# Mutating a nanobody against a Methanothrix plasmid stabilization system protein

The target is a plasmid stabilization system protein from an unclassified Methanothrix, possibly a single domain of it.

Target sequence: MSFRVVFSSKSCKTIKSFDQEFKNRIKQAIQALGDDPWEKGTMKVKGHTYVRRKRVGNYRIIYRIDQERGEILIALVSKRDEETYKFDI

Starting nanobody, numbered sequentially along the chain: QVQLVESGGGLVQAGGSLRLSCAASGSISNAQLLGWYRQAPGKERELVAAIYYELLTQYADSVKGRFTISRDNAKNTVYLQMNSLKPEDTAVYYCNFEKSKGDDDIRNRYNYWGKGTPVTVSS

Structure prediction before any mutation:
């Protein structure tokens, strides 16, 4: 059973800014998350029960799982070394 | 507000094809979700295919490789090309459009449904 995918405005803009090859890698990763948000290779974000991350190259996808609505929110796509997810998402 | 009108359903033999159309009365260019759902008698409505923004396309496993969702923003229309149809595809097909109410509240969305178009696939 697949989860629906919802993009934040920020994540959408970031994804659209990538070259086509990397954009496709990110889209494929997000599709896989929609199929299984807890798939191997994802990790919990410390301090956030329903927020997880998945690494793609030098970037990470930060997403929130909403089981009640049957969807995942793609909150951020940011470089791995950035602390952009310290704030509440 | 936004009205959705499906067309293209009907009776078709197994192995055949149908093309469903969903015309929207307003712009679909910034939709969070444009999709097709279906509901067979006695079953729950299930997602068949969806376009999330203009970034991602998702299909139910049961229709992958046979169905293709597409959109025409100029005509405010969403399509579902249904090939290699099986009796199990028999259902009422519904068009769905979800639009964010604001940039900061993407979970709170307008949700529009069509009335449905019946598809019957005979063996």
């Amino acid at each position: 059973m697949s989860f629906r995918v919802v993009f934040s405005s920020k994540s959408c803009k970031t994804i659209k800014s990538f070259d086509q090859e990397f954009k496709n890698r990110i889209k494929q990763a997000i599709q896989a998350l929609g199929d299984d948000p807890w798939e191997k290779g994802t990790m919990k974000v410390k301090g956030h029960t329903y927020v997880r991350r998945k690494r793609v190259g030098n970037y990470r996808i930060i997403y929130r799982i909403d089981q009640e609505r049957g969807e995942i929110l793609i909150a951020l796509v940011s470089k791995r070394d950035e602390e952009t997810y310290k704030f509440d998402i | 507000q936004v009205q959705l009108v499906e067309s293209g359903g009907g009776l078709v033999q197994a192995g055949g094809s149908l093309r469903l159309s969903c015309a929207a009365s307003g712009s679909i260019s910034n939709a969070q979700l444009l999709g097709w759902y279906r509901q067979a008698p006695g079953k729950e409505r299930e997602l068949v295919a969806a376009i999330y923004y203009e970034l991602l396309t998702q299909y139910a496993d049961s229709v992958k490789g046979r169905f293709t969702i597409s959109r025409d923003n100029a005509k405010n229309t969403v399509y579902l090309q249904m090939n290699s149809l099986k009796p199990e595809d028999t259902a009422v097909y519904y068009c769905n459009f979800e639009k964010s109410k604001g940039d900061d509240d993407i979970r709170n969305r307008y949700n529009y449904w069509g009335k449905g178009t019946p598809v019957t696939v005979s063996s």

All structures and binding outcomes here are model predictions, and none has been measured.

## Mutant 1

How does L33A/L55F/R107Y compare with the starting nanobody? It is superior by the score and becomes the incumbent. In CDR2, F55 covers the same target residues as leucine (F7, C12, I15, K16 and K27), though without the backbone hydrogen bond to K27. In CDR3, Y107 packs on target L73, whereas arginine placed a positive charge near target R64. In CDR1, A33 gives up most of the contact with target R4. Aromatic packing and reduced repulsion are both plausible gains, but their effects cannot be separated.

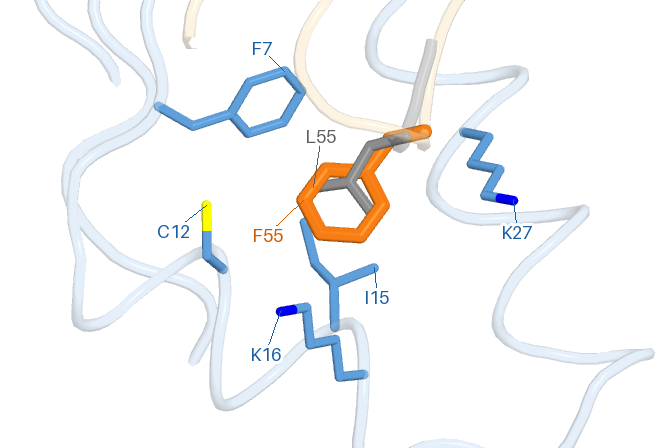
L55F with target F7, C12, I15, K16 and K27, showing the old side chain in gray, the new in orange and target residues in blue. The close-ups each come from a single predicted structure, whose polar contacts are dashed; the description keeps to bonds found in a majority of the models.

## Mutant 2

What happens with E98Q/I106M, both in CDR3? The mutant is far inferior by the score and is dropped. Binder E98 forms a salt bridge with target R4, which neutral glutamine only grazes. M106 keeps isoleucine's contacts with target S8 and L73 and adds I89. The lost charge pair is the likelier cost, although methionine may contribute.

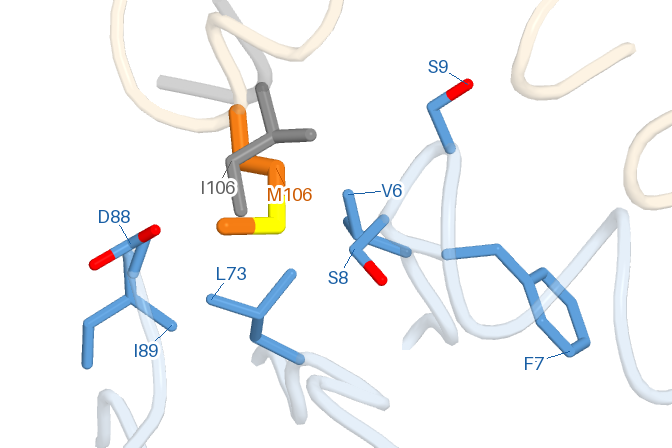
I106M with target residues including S8, L73 and I89.

## Mutant 3

Does Y52G/Y53W/D103L improve on the incumbent? No, the score rates it inferior. Glycine removes the binder's ring from target R4, V5 and F7, and L103 loses aspartate's backbone hydrogen bond to target S9. W53 reaches further than tyrosine, adding target I15 and K16, but binder F55 loses F7, C12 and I15. The packing lost may outweigh the packing gained.

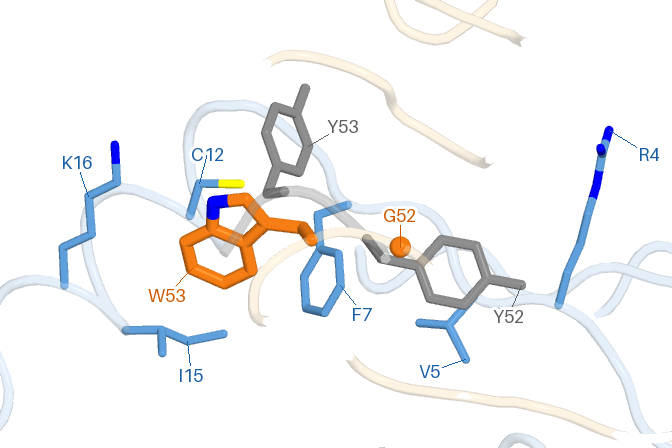
Y53W and Y52G with target R4, V5, F7, C12, I15 and K16.

## Mutant 4

How does Y52N/L56Y/R109K fare? By the score, it is far inferior to the incumbent. N52 hydrogen-bonds to the backbone of target V5 and still touches F7, but packs less widely than tyrosine. Y56 keeps target V5 and trades Q31 for F7 and I30. In CDR3, K109 loses arginine's salt bridge to target E71. The new contacts apparently cannot make up for the old ones.

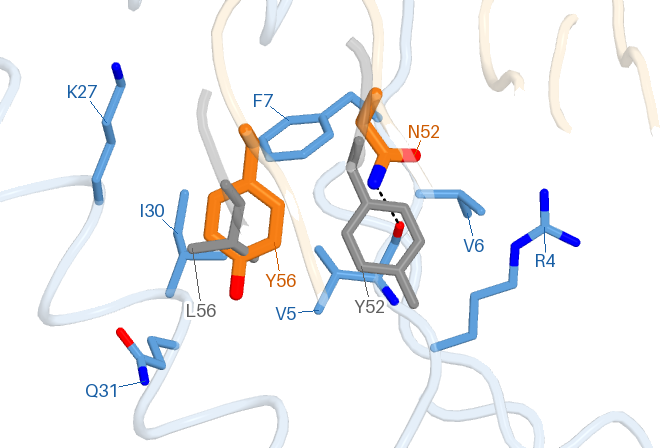
L56Y and Y52N with target residues including V5, F7, I30 and Q31.

## Mutant 5

What does Y53W do alone? It proves superior by the score and gives a new incumbent. Tryptophan retains target F7 and C12 and extends to I15, while neighboring binder F55 exchanges C12 and K16 for I26. The larger ring probably covers more of the hydrophobic surface between the target's strand and helices. This also suggests that mutant 3 suffered from Y52G, D103L or the combination.

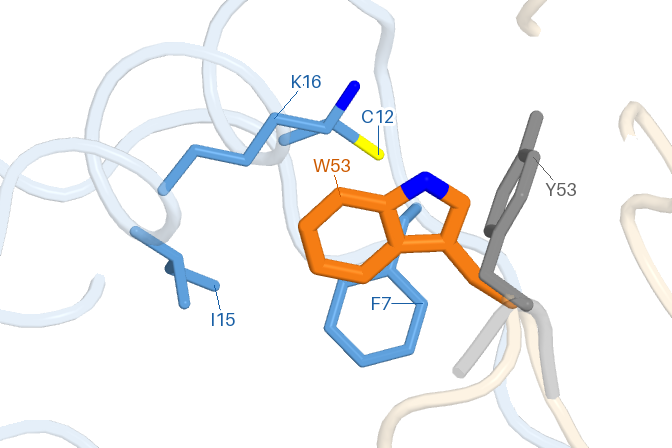
Y53W with target F7, C12, I15 and K16.

## Mutant 6

What follows from Y52E/F55V/L56S, all in CDR2? The result is far inferior by the score, so the incumbent stays. The model cannot place this mutant reliably, leaving no new contacts to read. The original three side chains cover target residues including V5, F7, I15 and I26. Charged, smaller or polar replacements would be expected to cover that nonpolar surface poorly.

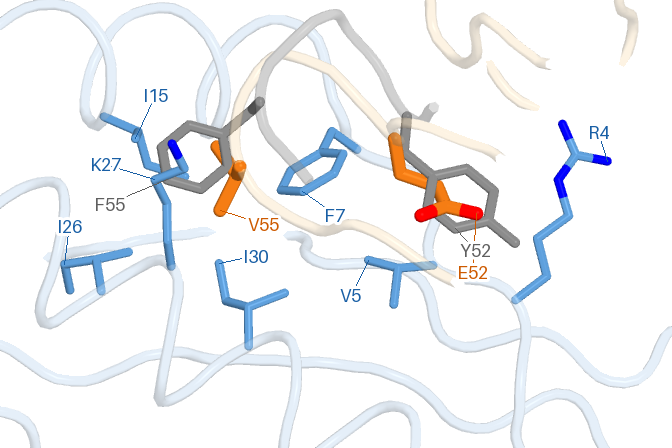
F55V and Y52E with target residues including V5, F7, I15 and I26.

## Mutant 7

Can Y107I replace the incumbent? It cannot, being inferior by the score. Binder Y107 lies against R69 in a target loop, and isoleucine hardly reaches it. A flat aromatic ring can rest along an arginine side chain, which a short, branched residue probably does less well.

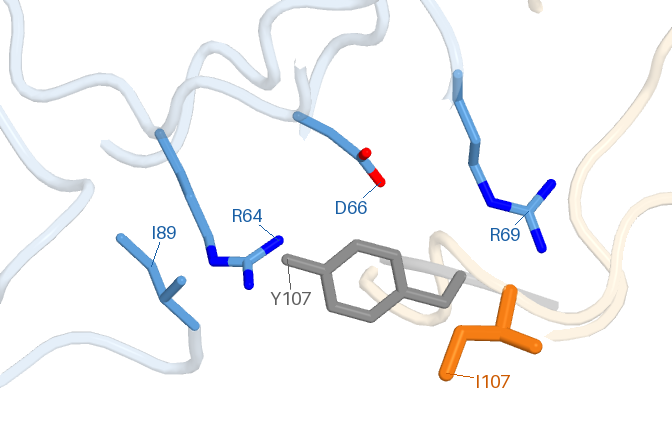
Y107I with target R64, D66, R69 and I89.

## Mutant 8

How does F55W/R109K compare? The score finds it far inferior, and it is set aside. No dependable bound structure emerges. Binder F55 sits among target F7, I15, I26 and K27, where tryptophan might be too bulky. Lysine might also lose the salt bridge to target E71, as in mutant 4. Either mutation could be responsible.

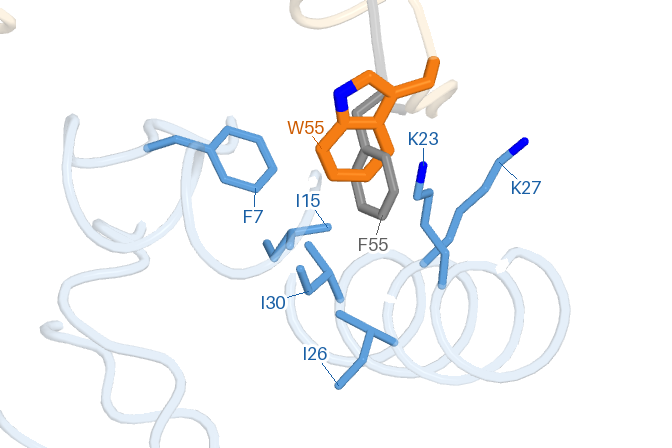
F55W with target residues including F7, I15, I26 and K27.

## Mutant 9

What is the effect of Q32N in CDR1? This mutant is far inferior by the score and is not kept. Binder Q32 hydrogen-bonds to the backbone of target F7, while asparagine, one carbon shorter, only brushes V6 and F7. A polar amide left without a partner may be unfavorable here, though the contacts alone do not establish why the drop is so large.

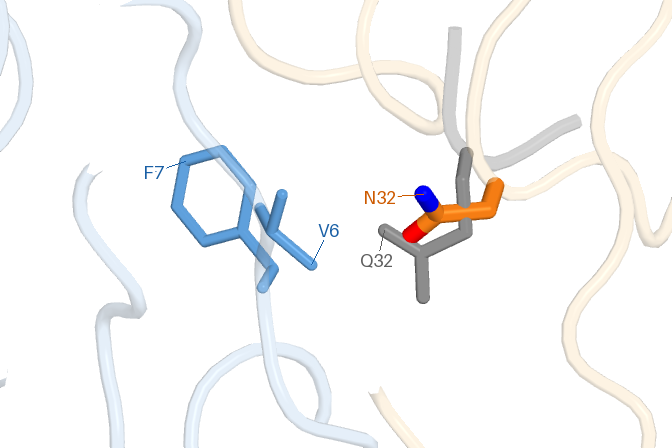
Q32N with target V6 and F7.

## Mutant 10

Where does Q32L/S100P stand? Superior by the score, it takes over as the incumbent. L32 also gives up the hydrogen bond to target F7, so that bond is not indispensable. Neither serine nor proline at binder position 100 contacts the target consistently, while binder L56 gains packing on F7. The contacts explain little. Leucine may help by needing no polar partner, or proline by stiffening CDR3.

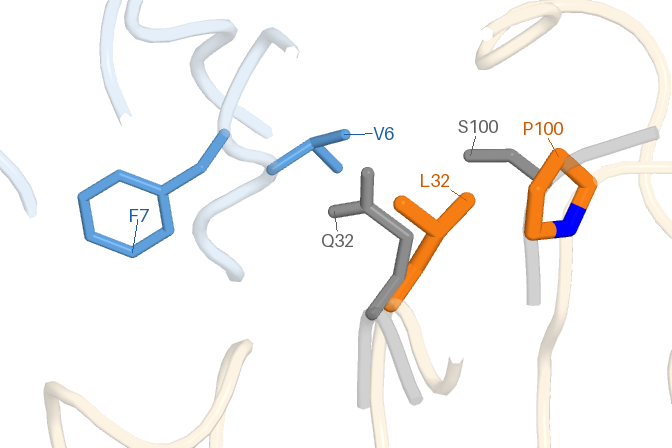
Q32L and S100P with target V6 and F7.

## Mutant 11

What comes of Y52L/E98N/D104Q/R109N? It is inferior by the score, and the incumbent remains. The nanobody shifts on the target, losing the salt bridges from binder E98 to target R4 and from binder R109 to target E71. Q104 also loses aspartate's hydrogen bond to target S9, and L52 keeps V5 and F7 but not R4. N98 now packs on target V6, and N109 bonds to the F7 backbone, but these seem only partial compensation.

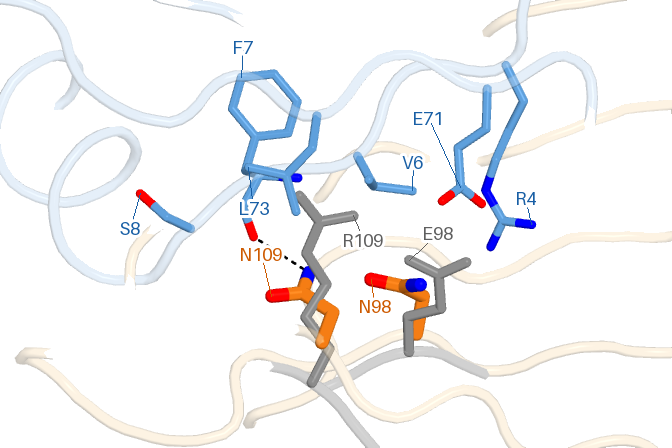
R109N and E98N with target residues including R4, V6, F7 and E71, the old binder laid onto the new pose.

## Mutant 12

Does W53Q/T57S/Q58V help CDR2? The score marks it as inferior, so it is dropped. Q53 hydrogen-bonds to the backbone of target F7 but abandons tryptophan's packing on C12, I15 and K16. S57 loses the backbone hydrogen bond to target Q31, and V58 loses glutamine's bond to the F3 backbone. Reduced coverage at binder position 53 would fit mutant 5, although it is not isolated here.

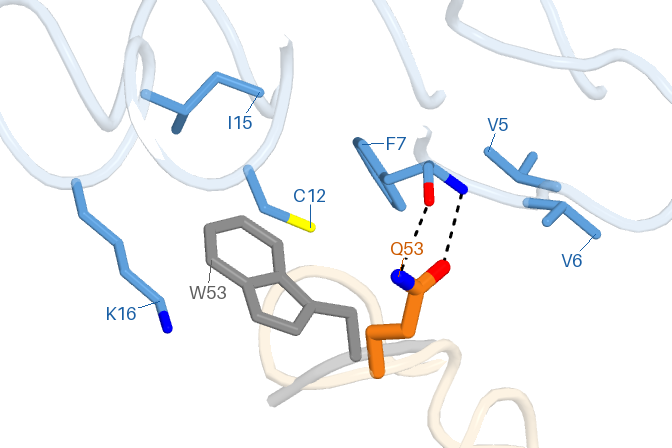
W53Q with target residues including F7, C12, I15 and K16.

## Mutant 13

How does L32M/W53Y perform? It falls to far inferior by the score and is rejected. M32 packs on target V6, while Y53 bonds to the F7 backbone but no longer reaches I15 or K16. Binder Y52 also loses target F7, and binder F55 loses K23 and I26. Undoing the gain of mutant 5 probably accounts for some of the drop, and methionine's share is unknown.

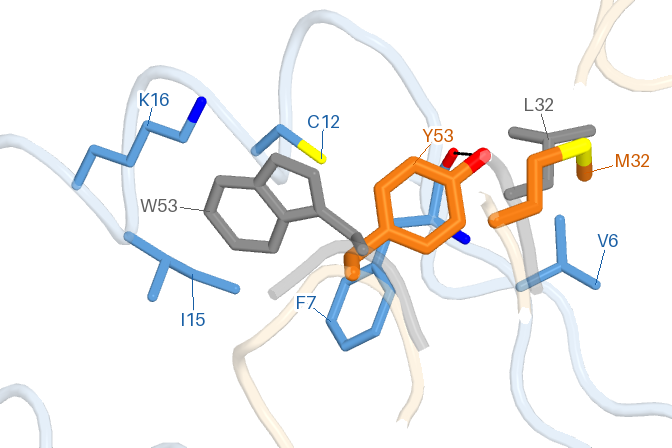
W53Y and L32M with target V6, F7, C12, I15 and K16.

## Mutant 14

What about Y107R/R109K in CDR3? Against the incumbent, it is far inferior by the score. The nanobody shifts, and neither new side chain holds a lasting contact. Binder Y107's packing on target L73 and backbone bond to R69 disappear, along with binder R109's salt bridge to E71. Target R64 and R69 may repel an arginine at 107, and lysine again seems unable to stand in at 109.

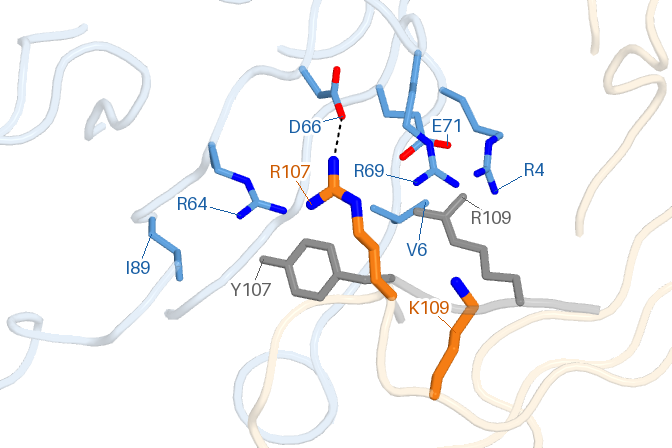
Y107R and R109K with target residues including R64, R69 and E71.

## Mutant 15

What does L56S/Q58N/R109L achieve? It comes out far inferior by the score, leaving the incumbent in place. Its position on the target is too uncertain for contacts to be assigned. Serine removes the nonpolar side chain that meets target V5, F7 and Q31, asparagine may not reach the F3 backbone, and leucine cannot pair with E71. Any of these could matter.

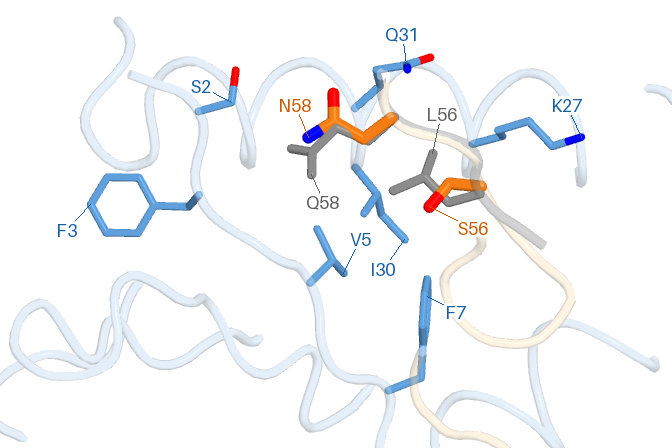
L56S and Q58N with target residues including F3, V5, F7 and Q31, the mutant laid onto the earlier design's pose.

## Mutant 16

How does Y52F/F55L/D104P/Y107F turn out? The score places it far inferior, and it is discarded. The model settles on no reliable complex. The mutations remove two tyrosine hydroxyls, the ring facing the target's helices and the aspartate that bonds to target S9. Proline could also reshape CDR3. No single cause can be identified.

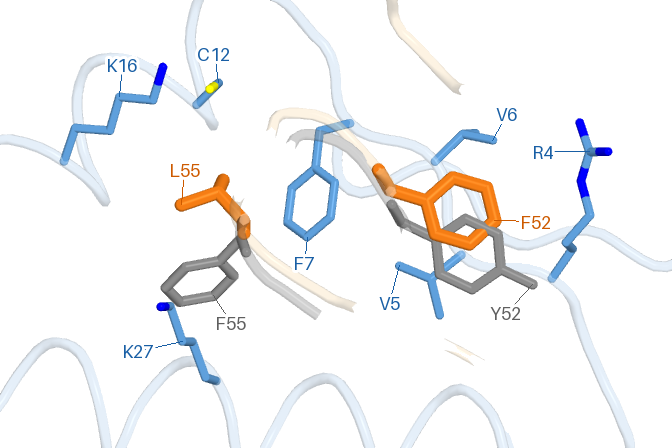
F55L and Y52F with target residues including R4, V5, F7 and K27.

## Mutant 17

What difference does Y110D make? The mutant is about level by the score, and the incumbent is retained. Neither residue at this CDR3 position makes sustained contact with the target, which probably explains why such a large change in chemistry matters so little.

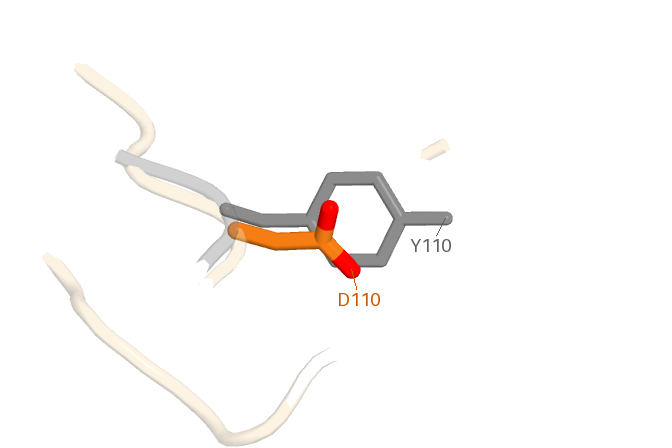
Y110D, with no target residue close enough to be drawn.

## Mutant 18

How does Q58S/G102Y/D103P/I106P compare? By the score it is superior, and all four mutations pass into the new incumbent. S58 trades a hydrogen bond to the backbone of target F3 for packing on M1. P106 keeps target L73 but loses V6, while binder positions 102 and 103 have no stable contact before or after. The contacts do not explain the gain. The prolines might hold CDR3 in a useful shape.

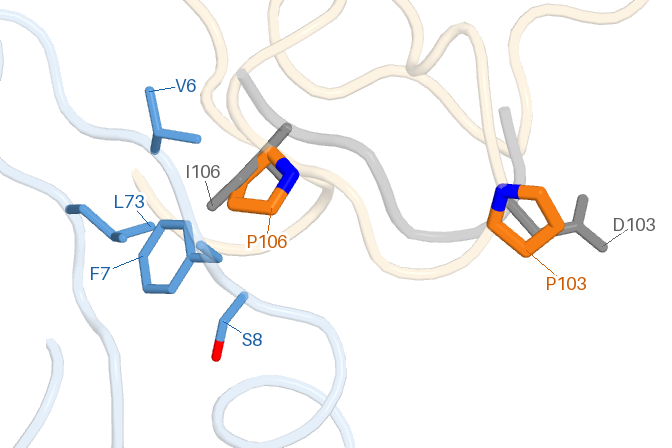
I106P and D103P with target V6, F7, S8 and L73.

## Mutant 19

What does F55G do? It is far inferior by the score, so the incumbent stands. Binder F55 packs on target F7, I15, K23, I26 and K27, and glycine maintains none of these contacts. Binder Y52 also loses target F7, and binder L56 loses V5. The ring therefore appears both to anchor CDR2 and to help seat its neighbors.

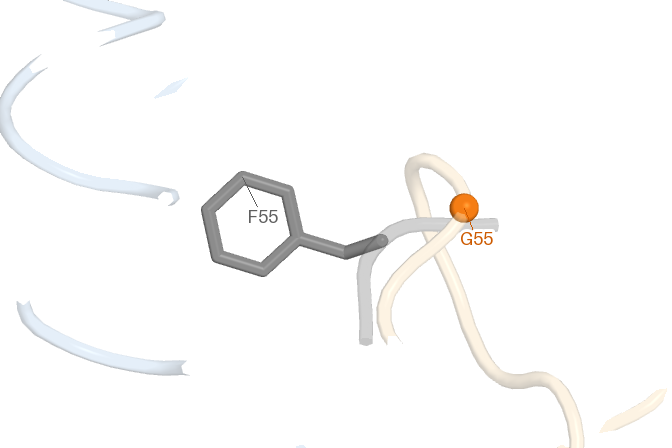
F55G with the old binder laid onto the new pose and no target residue close enough to be drawn.

## The resulting design

The best design is mutant 18, which is far superior to the start by the score and has a confidently predicted interface. It carries Q32L/L33A/Y53W/L55F/Q58S/S100P/G102Y/D103P/I106P/R107Y.

Final sequence: QVQLVESGGGLVQAGGSLRLSCAASGSISNALALGWYRQAPGKERELVAAIYWEFLTSYADSVKGRFTISRDNAKNTVYLQMNSLKPEDTAVYYCNFEKPKYPDDPYNRYNYWGKGTPVTVSS

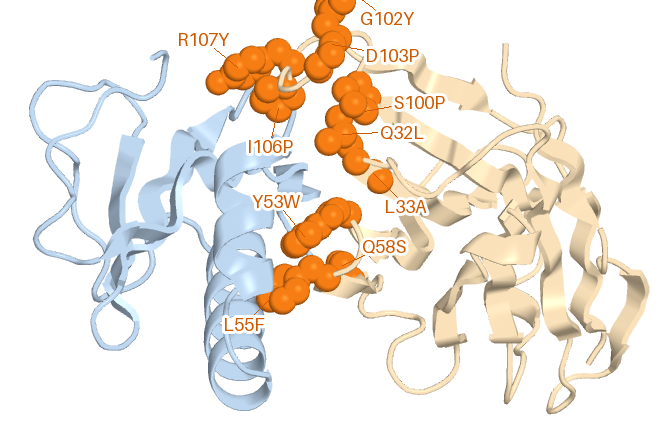
The final complex, with the target in pale blue, the binder in pale orange and side chains that differ from the start as orange spheres.

## What this target wants

The predictions favor a large hydrophobic CDR2 surface around target F7. Binder Y52 covers the strand at R4, V5 and F7, W53 extends to C12, I15 and K16, and F55 reaches I26 and K27. Binder L56 adds packing on V5, F7 and Q31, with T57 making a backbone hydrogen bond to Q31. Single mutations support tryptophan at 53 and phenylalanine at 55, while the evidence for 52 and 56 comes from combinations.

In CDR3, the predictions favor tyrosine at 107 beside target R64, R69 and L73. They also favor keeping the salt bridges from binder E98 to target R4 and from binder R109 to target E71, and the hydrogen bond from binder D104 to target S9, although none is tested alone. Prolines at binder positions 100, 103 and 106 appear in improved designs without proven individual benefit.

The modelled results argue against shrinking the CDR2 aromatics, making position 56 polar, neutralizing E98, or replacing R109, even with lysine. They also disfavor asparagine at 32 and isoleucine or arginine at 107. A new hydrogen bond should not be expected to repay lost packing around target F7.